# Editing a minibinder against a Nitunavirus tail assembly chaperone

The target was the tail assembly chaperone from Nitunavirus.

Target sequence: MPNLNGLNWVRQTPKFTHAQVEALKQLHTMSISTQLETLEDHGEWRFDFKPLNSKSPSDILYALATGEYELDTDEYEKYLMDRVDYWHSRDSTVYYEMMKVLDEYRQFQMQAEETS

Starting binder: VSERDIRRVTRFAKEAVKSIVHRIAREYPDPAEALARARQALEVIIQSARIIFEDRLPPGEADRAARRSARSIRRRFREVVRELSQ

This is the structural model for those sequences.
């Protein structure tokens, strides 16, 4: 098969951070016309859509078209998500405290992205 | 879905073409390899736009919009490739 790396590149499911996924979900709740109108502002989005400004238009277009994407999470975020999952069915008090820690970490990541 | 909406999808797809071709050109110094990968990316972009039209328009209208959009997207691809070749 010629160009296997090219095929993998083109066919790779795009990765989005948690904030970017939340923005995609919000976009999906809009009327069809509003969704399509919103695409015009890529690179200039504010507020809840601001995390998507750093994402390539091809990745956004693919995710919007197919509904397919992967979470782009670092090792510490993955650890926190695993701890949340572990406690979900075992102890609701610990579960909620771990959820708060995960939420704070995600907010920190959003602030760091805005300053880069 | 209006003609304006079809133009919005097409414009966004054209920005995607420009963005991905520039990235591929930086990542793959060999022009033949870069062009091959850029052509594959182009086809994914065109198909993505078609899926969006198929989800939002009646089948006949969706096909016409997708074909018209694809012609415009391919034209932008050729323009971008030509510009990078100079």
């Amino acid at each position: 098969m010629p160009n296997l790396n090219g095929l993998n590149w083109v066919r790779q499911t795009p990765k989005f951070t948690h904030a970017q996924v939340e923005a995609l979900k919000q976009l999906h709740t809009m009327s069809i016309s509003t969704q399509l109108e919103t695409l015009e502002d890529h690179g200039e989005w504010r507020f809840d859509f601001k995390p998507l400004n750093s994402k390539s238009p091809s990745d956004i277009l693919y995710a919007l078209a197919t509904g397919e994407y992967e979470l782009d999470t670092d090792e510490y975020e993955k650890y926190l998500m695993d701890r949340v999952d572990y406690w979900h069915s075992r102890d609701s008090t610990v579960y909620y405290e771990m959820m708060k820690v995960l939420d704070e970490y995600r907010q920190f990541q959003m602030q760091a992205e805005e300053t880069s | 879905v209006s003609e304006r909406d079809i133009r919005r999808v097409t414009r966004f797809a054209k920005e995607a073409v420009k963005s991905i071709v520039h990235r591929i050109a930086r990542e793959y110094p060999d022009p033949a390899e870069a062009l091959a990968r850029a052509r594959q990316a182009l086809e994914v972009i065109i198909q993505s736009a078609r899926i969006i039209f198929e989800d939002r328009l009646p089948p006949g209208e969706a096909d016409r919009a997708a074909r018209r959009s694809a012609r415009s997207i391919r034209r932008r691809f050729r323009e971008v490739v030509r510009e990078l070749s100079q």

None of these binders was made or tested, so every structure and binding effect here is a prediction.

## Trial 1: R8L

R8L replaced Arg8 in the binder's first helix, which lay against target Leu36, Glu37 and Glu40 and formed a salt bridge with Glu40. With this edit, the predicted association seemed to deteriorate, and the starting design remained the parent, the best design so far.

The variant could not be placed reliably on the target. Leucine has no charge, so it probably gave up a useful attraction to this acidic patch.

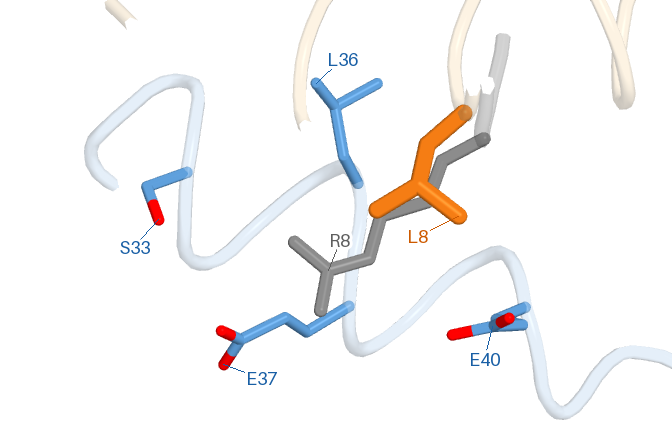
R8L near target Leu36, Glu37 and Glu40, with the old side chain gray, the new one orange and target residues blue. Here and below, any dashes link polar atoms that lie close in one sampled model; the text goes by what most predictions agree on, which may be fewer bonds.

## Trial 2: F12L and I45W

F12L changed the first helix's Phe12, which nestled among target Leu39, His42, Pro57, Ile60 and Leu61. I45W changed the second helix's Ile45, which touched target Ser58. In the prediction, the pair was probably looser than the parent, and it was dropped.

No dependable binding arrangement emerged. Leucine may have underfilled the ring's largely hydrophobic pocket, or tryptophan may have crowded target Ser58.

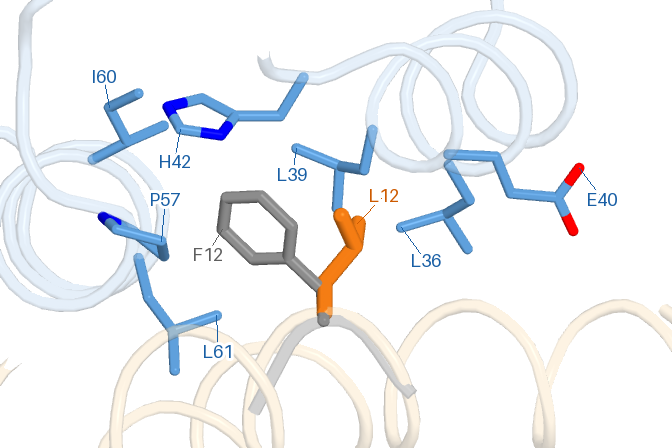
F12L overlaid on the parent's pose, among target Leu39, His42, Pro57, Ile60 and Leu61.

## Trial 3: F12N and A36L

F12N put asparagine in place of the same pocket-filling ring, while A36L enlarged a second-helix alanine that had no consistent target contact. The result was predicted to be a looser binder than the parent and was not kept.

Its position on the target was uncertain. A small polar amide is a poor match for leucine and isoleucine neighbors, making F12N the likelier cause, although neither edit was tried alone.

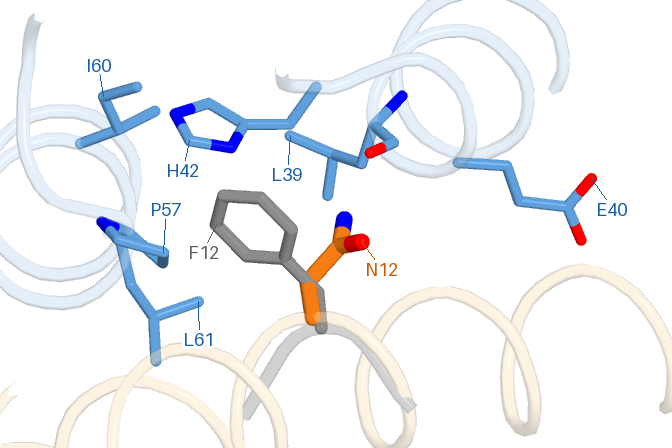
F12N overlaid on the parent's pose, beside target Leu39, His42, Pro57, Ile60 and Leu61.

## Trial 4: R8K and I45W

R8K swapped the arginine that paired with target Glu40 for lysine, and I45W enlarged the binder side chain beside target Ser58. This variant was computed to engage the target less strongly than the parent, which stayed in place.

There were no trustworthy contacts to inspect. Lysine keeps the charge but lacks arginine's reach and broad hydrogen-bonding group. The bulky tryptophan could equally have been responsible.

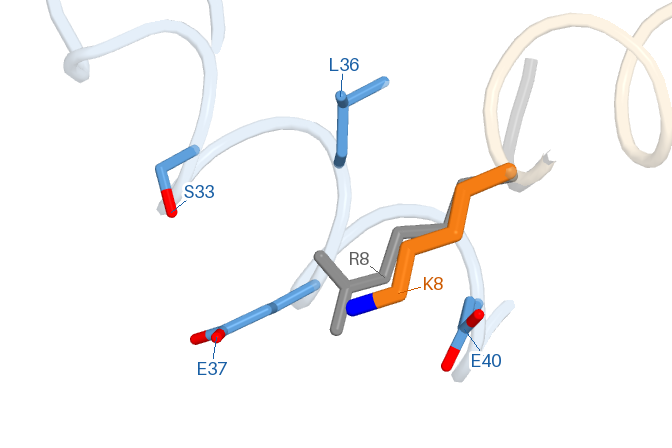
R8K beside target Ser33, Leu36, Glu37 and Glu40.

## Trial 5: R8K and V9K

R8K again altered the partner of target Glu40, now alongside V9K at the neighboring binder valine, which rested on target Leu36. With the two lysines, the modelled association seemed to weaken, and both were discarded.

The binder found no clear placement. Lys9 would bring a charge to a hydrophobic contact, a plausible cost that could not be separated from that of R8K.

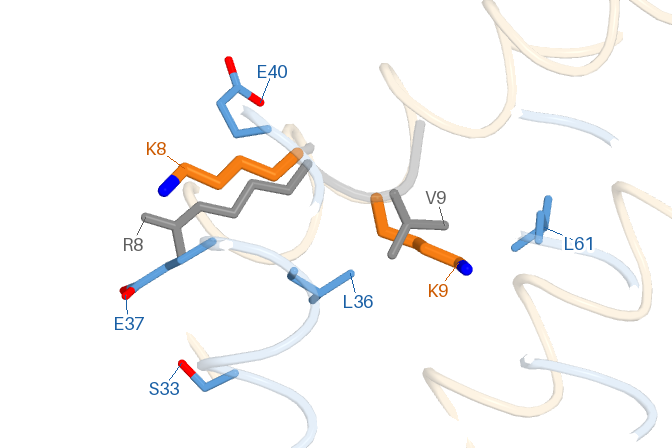
R8K and V9K near target Leu36, Glu37, Glu40 and Leu61.

## Trial 6: R8F

R8F put an aromatic ring where binder Arg8 had met target Leu36, Glu37 and Glu40. The prediction flagged it as probably looser than the parent, so it went no further.

The bound geometry was unresolved. Phenylalanine could in principle cover target Leu36, but it cannot form a salt bridge, which likely mattered more.

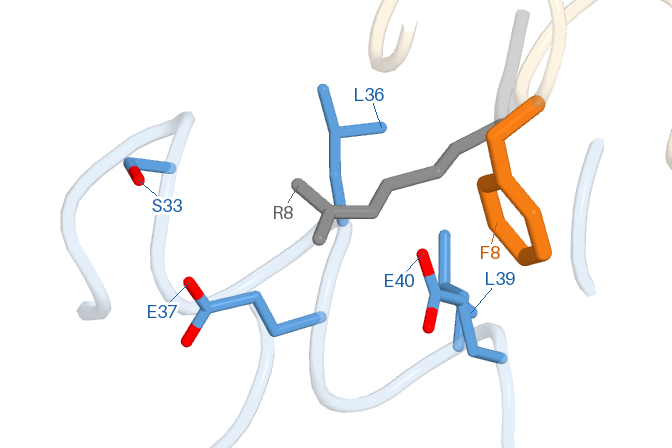
R8F beside target Leu36, Glu37, Leu39 and Glu40.

## Trial 7: A16Y and S48I

A16Y enlarged the first helix's Ala16, which sat against target Pro57 and Ser58. S48I replaced the second helix's Ser48, which touched target Leu61. Together they gave a binder expected to be looser than the parent, and neither was retained.

No convincing complex emerged. Both original side chains were small and already reached the target, so extra bulk at either site may have held the surfaces apart.

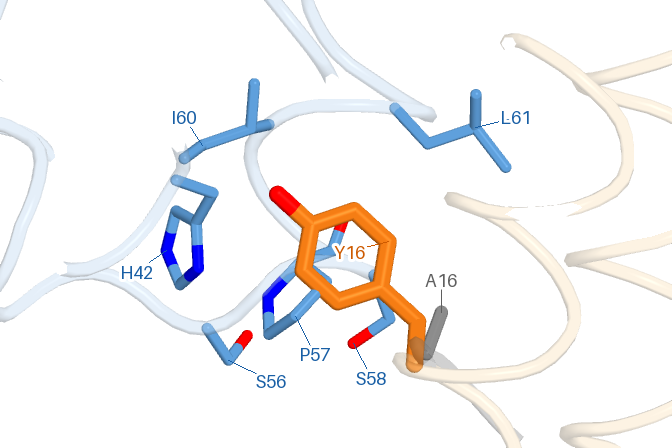
A16Y overlaid on the parent's pose, near target Ser56, Pro57, Ser58 and Leu61.

## Trial 8: S19I and Q40N

S19I changed a first-helix serine that only grazed target Ser56 and Pro57, and Q40N shortened a second-helix glutamine that touched target Val10. The variant was predicted to engage the target less strongly than the parent and was set aside.

Without a reliable placement, contacts could not explain the loss. Asparagine's poor fit to helices was one possible contributor.

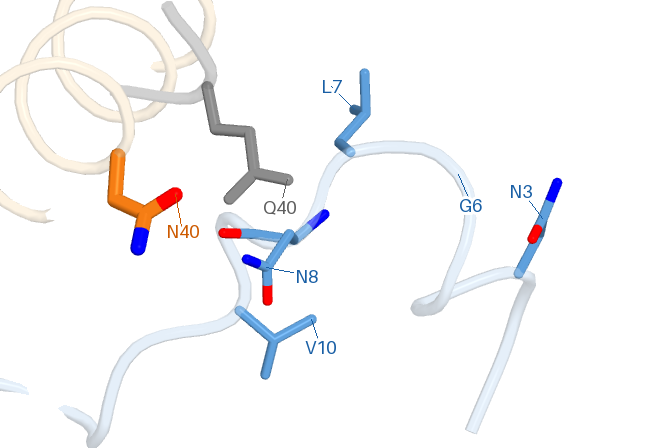
Q40N near target Asn3, Leu7, Asn8 and Val10.

## Trial 9: R8Y

R8Y substituted tyrosine for the binder arginine that bridged to target Glu40. With this edit, the computed association seemed to deteriorate, leaving the parent unchanged.

How the variant would sit was unclear. Tyrosine can donate a hydrogen bond, but its neutral hydroxyl apparently could not stand in for a positive charge next to the target's glutamates.

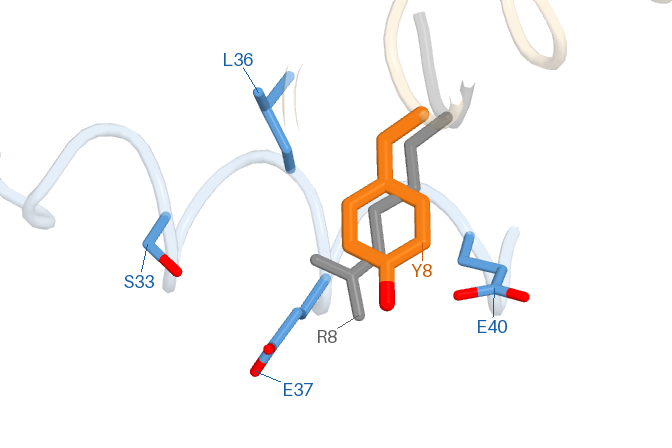
R8Y beside target Ser33, Leu36, Glu37 and Glu40.

## Trial 10: E15I and Q40A

E15I replaced a first-helix glutamate lying against target Pro57, and Q40A trimmed the binder glutamine that touched target Val10. In the prediction, the pair was probably far tighter than the parent, and this variant became the new parent.

Binder Ile15 kept the contact with target Pro57 and also reached His42, while binder Ala40 only brushed target Trp9. Isoleucine plausibly suited the proline ring better and removed a negative charge near an acidic stretch of the target. Alanine may have steadied the second helix. Because the edits arrived together, neither could claim the gain alone.

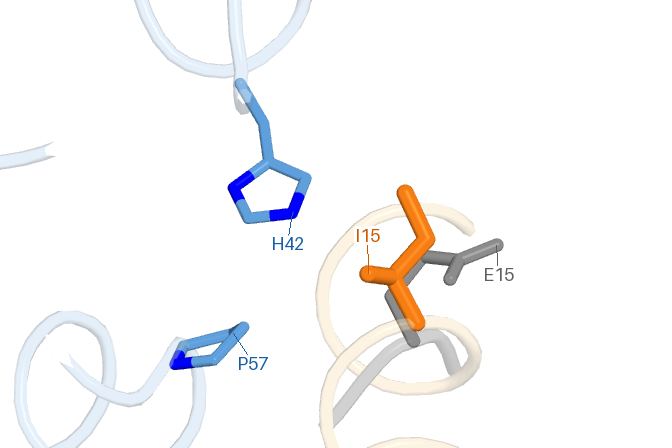
E15I beside target His42 and Pro57.

## Trial 11: R8D

R8D reversed the charge of binder Arg8, which in the new parent touched target Glu37 and still bridged to Glu40. The result was predicted to be a far looser binder than the parent and was rejected.

It had no well-defined position on the target. Aspartate probably turned attraction into repulsion, consistent with the earlier losses from neutral residues here.

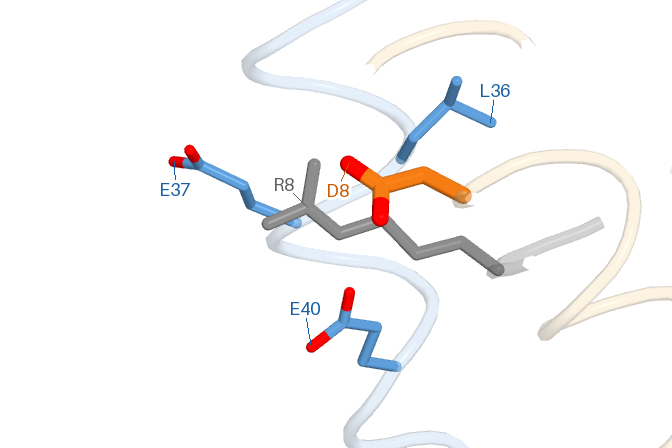
R8D near target Leu36, Glu37 and Glu40.

## Trial 12: S48I

S48I, on its own this time, replaced the binder serine resting on target Leu61. The variant was modelled as engaging the target far less strongly than the parent, so the serine stayed.

No credible bound arrangement appeared. This edit was enough to cause a large loss, perhaps because a branched side chain did not fit, even beside a hydrophobic partner.

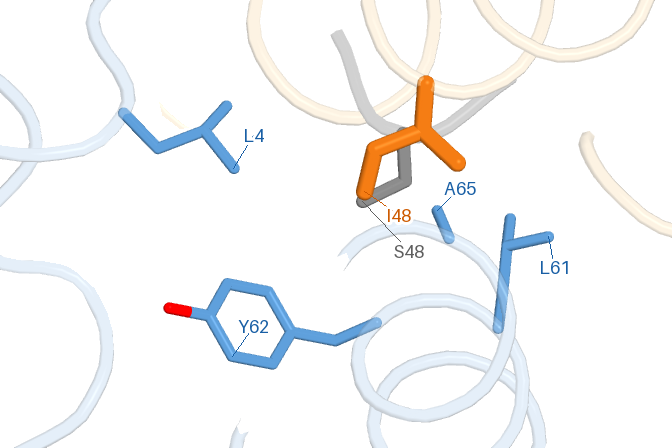
S48I among target Leu4, Leu61, Tyr62 and Ala65.

## Trial 13: V44Y and S48I

V44Y enlarged the second helix's Val44, which touched target Arg11 in this parent, and S48I again replaced the serine against target Leu61. With both edits, the predicted association seemed to deteriorate sharply, and neither was carried forward.

Binder Tyr44 met target Leu7, Val10 and Tyr62, and binder Ile48 met target Leu61 and Tyr62. However, binder Ile45 lost target Ser58, and binder Ile52 lost target Leu64. The larger side chains may have made their own contacts by shifting the rest of the helix.

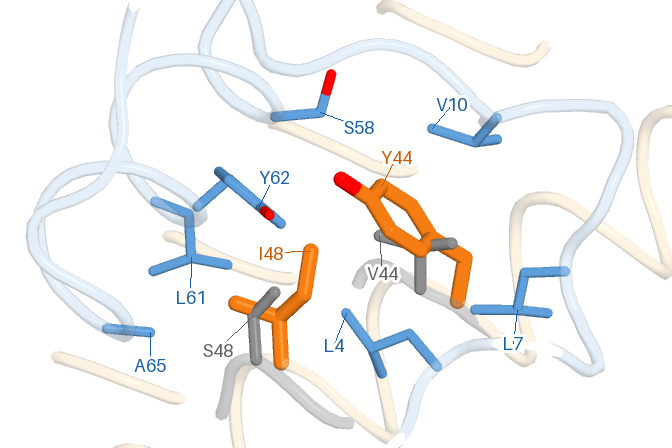
V44Y and S48I near target Leu7, Val10, Leu61 and Tyr62.

## Trial 14: I20D

I20D put aspartate at the first helix's Ile20, which had made only glancing contact with target Ser58. The prediction flagged it as probably tighter than the parent, and it became the new parent.

Binder Asp20 formed a hydrogen bond with target Ser58. A carboxylate can accept hydrogen bonds where isoleucine cannot, so the edit likely turned a marginal contact into a specific polar one.

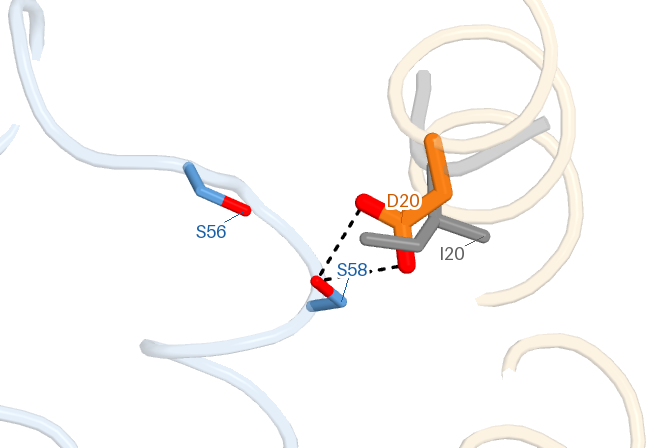
I20D beside target Ser56 and Ser58.

## Trial 15: F12W and I51H

F12W enlarged binder Phe12, whose pocket now also included target Trp45. I51H changed a second-helix isoleucine resting on target Ala65. The resulting binder was computed to be looser than the parent and was not kept.

Binder Trp12 retained most of the pocket and hydrogen-bonded to the backbone of target Pro57, but lost target Trp45. Binder His51 touched target Leu4 and Ala65, hydrogen-bonding to the latter's backbone.

Elsewhere, binder Arg8 and Arg11 gained salt bridges to target Glu37 and Glu40, respectively, while binder Arg8, Ile15 and Ile52 lost their respective packing against target Glu40, His42 and Leu64. The added polar bonds apparently did not repay the disturbed fit, though either edit could have been responsible.

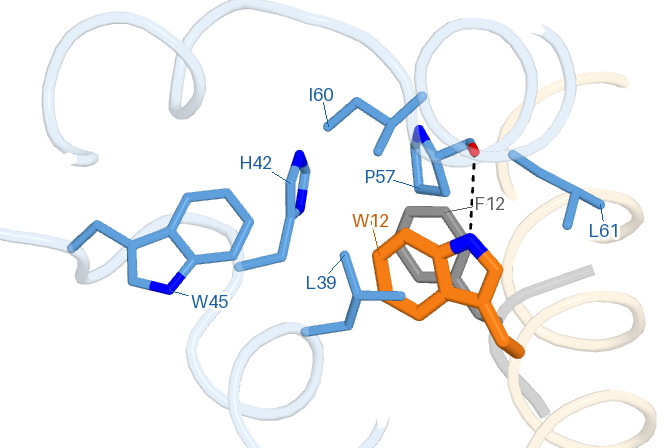
F12W among target Leu39, His42, Trp45, Pro57, Ile60 and Leu61.

## Trial 16: V44E and R56N

Both edits lay in the second helix: V44E replaced a valine then touching target Trp9 and Arg11, and R56N shortened an arginine lying against target Ile32. This variant was predicted to engage the target more strongly than the parent and took its place.

Binder Glu44 stayed against target Arg11, and binder Asn56 against target Ile32. Binder Val1, Asp5 and Glu43 gained packing against target Ile32, Ser33 and Leu4, respectively, while binder Ile52 lost target Leu64. Glutamate may have complemented the target arginine's charge, although no salt bridge appeared. The shorter Asn56 may also have let the binder settle closer.

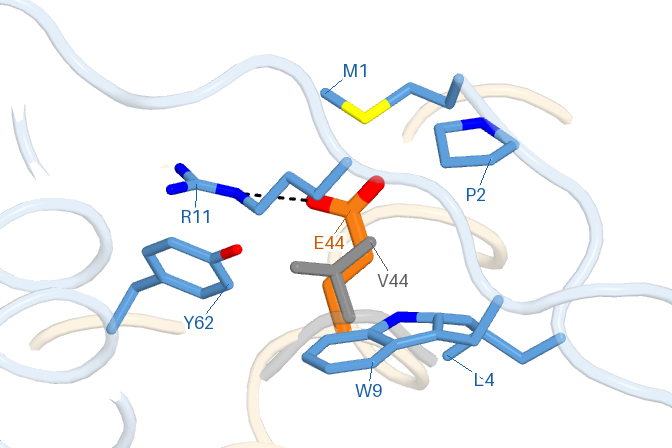
V44E near target Leu4, Trp9, Arg11 and Tyr62.

## Trial 17: F12L and I51E

F12L removed the binder's aromatic ring from its pocket, and I51E put a charge where binder Ile51 had touched target Trp9 and Ala65. With these edits, the modelled association seemed to weaken greatly, and the parent stood.

Binder Leu12 reached only target Leu61, and binder Glu51 merely skimmed target Ala65 and Thr66. Binder Val1 and Glu43 also lost their contacts. Gains elsewhere, including a hydrogen bond from binder Arg11 to the backbone of target Glu40, did not compensate. Lost hydrophobic packing at either or both edited sites was the likely cause.

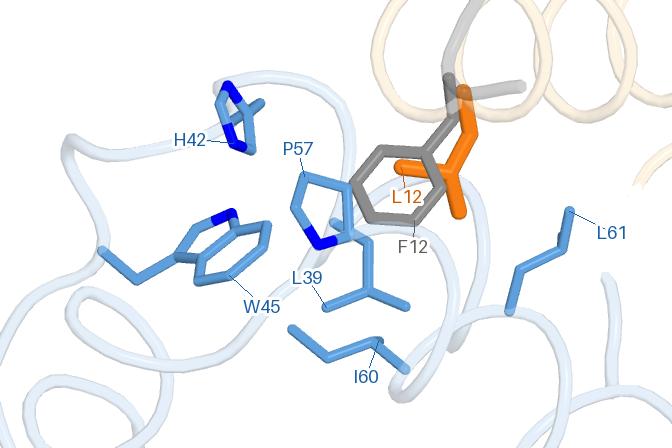
F12L with target Leu39, His42, Trp45, Pro57, Ile60 and Leu61.

## The edits carried forward

The best design combined E15I, I20D, Q40A, V44E and R56N, and was predicted to bind far better than the starting design.

Final binder: VSERDIRRVTRFAKIAVKSDVHRIAREYPDPAEALARARAALEEIIQSARIIFEDNLPPGEADRAARRSARSIRRRFREVVRELSQ

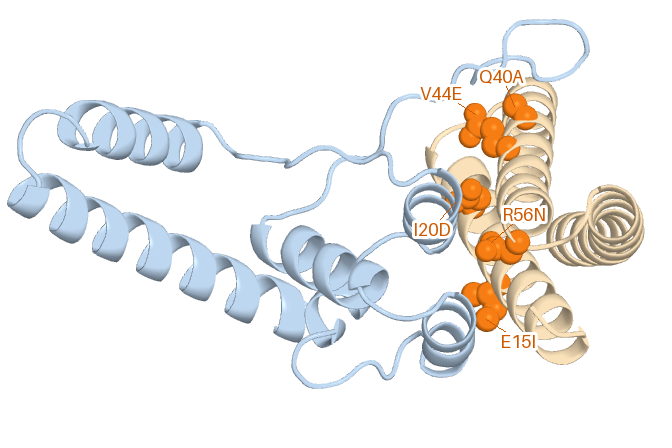
The whole final complex, with the target pale blue, the binder pale orange and side chains that differ from the start as orange spheres.

## What this target wants from a binder

On the binder's first helix, the predictions favored phenylalanine at position 12, filling the pocket formed by target Leu39, His42, Trp45, Pro57, Ile60 and Leu61. Smaller and larger replacements all fared worse, though always alongside another edit. They also favored arginine at position 8, paired with target Glu40, and aspartate at position 20, hydrogen-bonded to target Ser58. Hydrophobic Val9 and Ile15 on the binder covered target Leu36 and Pro57, with Ile15 arriving jointly with Ala40.

On the second helix, the predictions favored small Ser48 against target Leu61 and hydrophobic Ile51 against target Trp9 and Ala65. Binder Glu44 and Asn56, facing target Arg11 and Ile32, were favored as a pair.

The clearest things to avoid were neutral or acidic residues at binder position 8 and isoleucine at 48. On the weaker evidence of paired edits, the predictions also disfavored bulky aromatics at 16, 44 and 45, lysine at 9, and polar or charged residues at 51.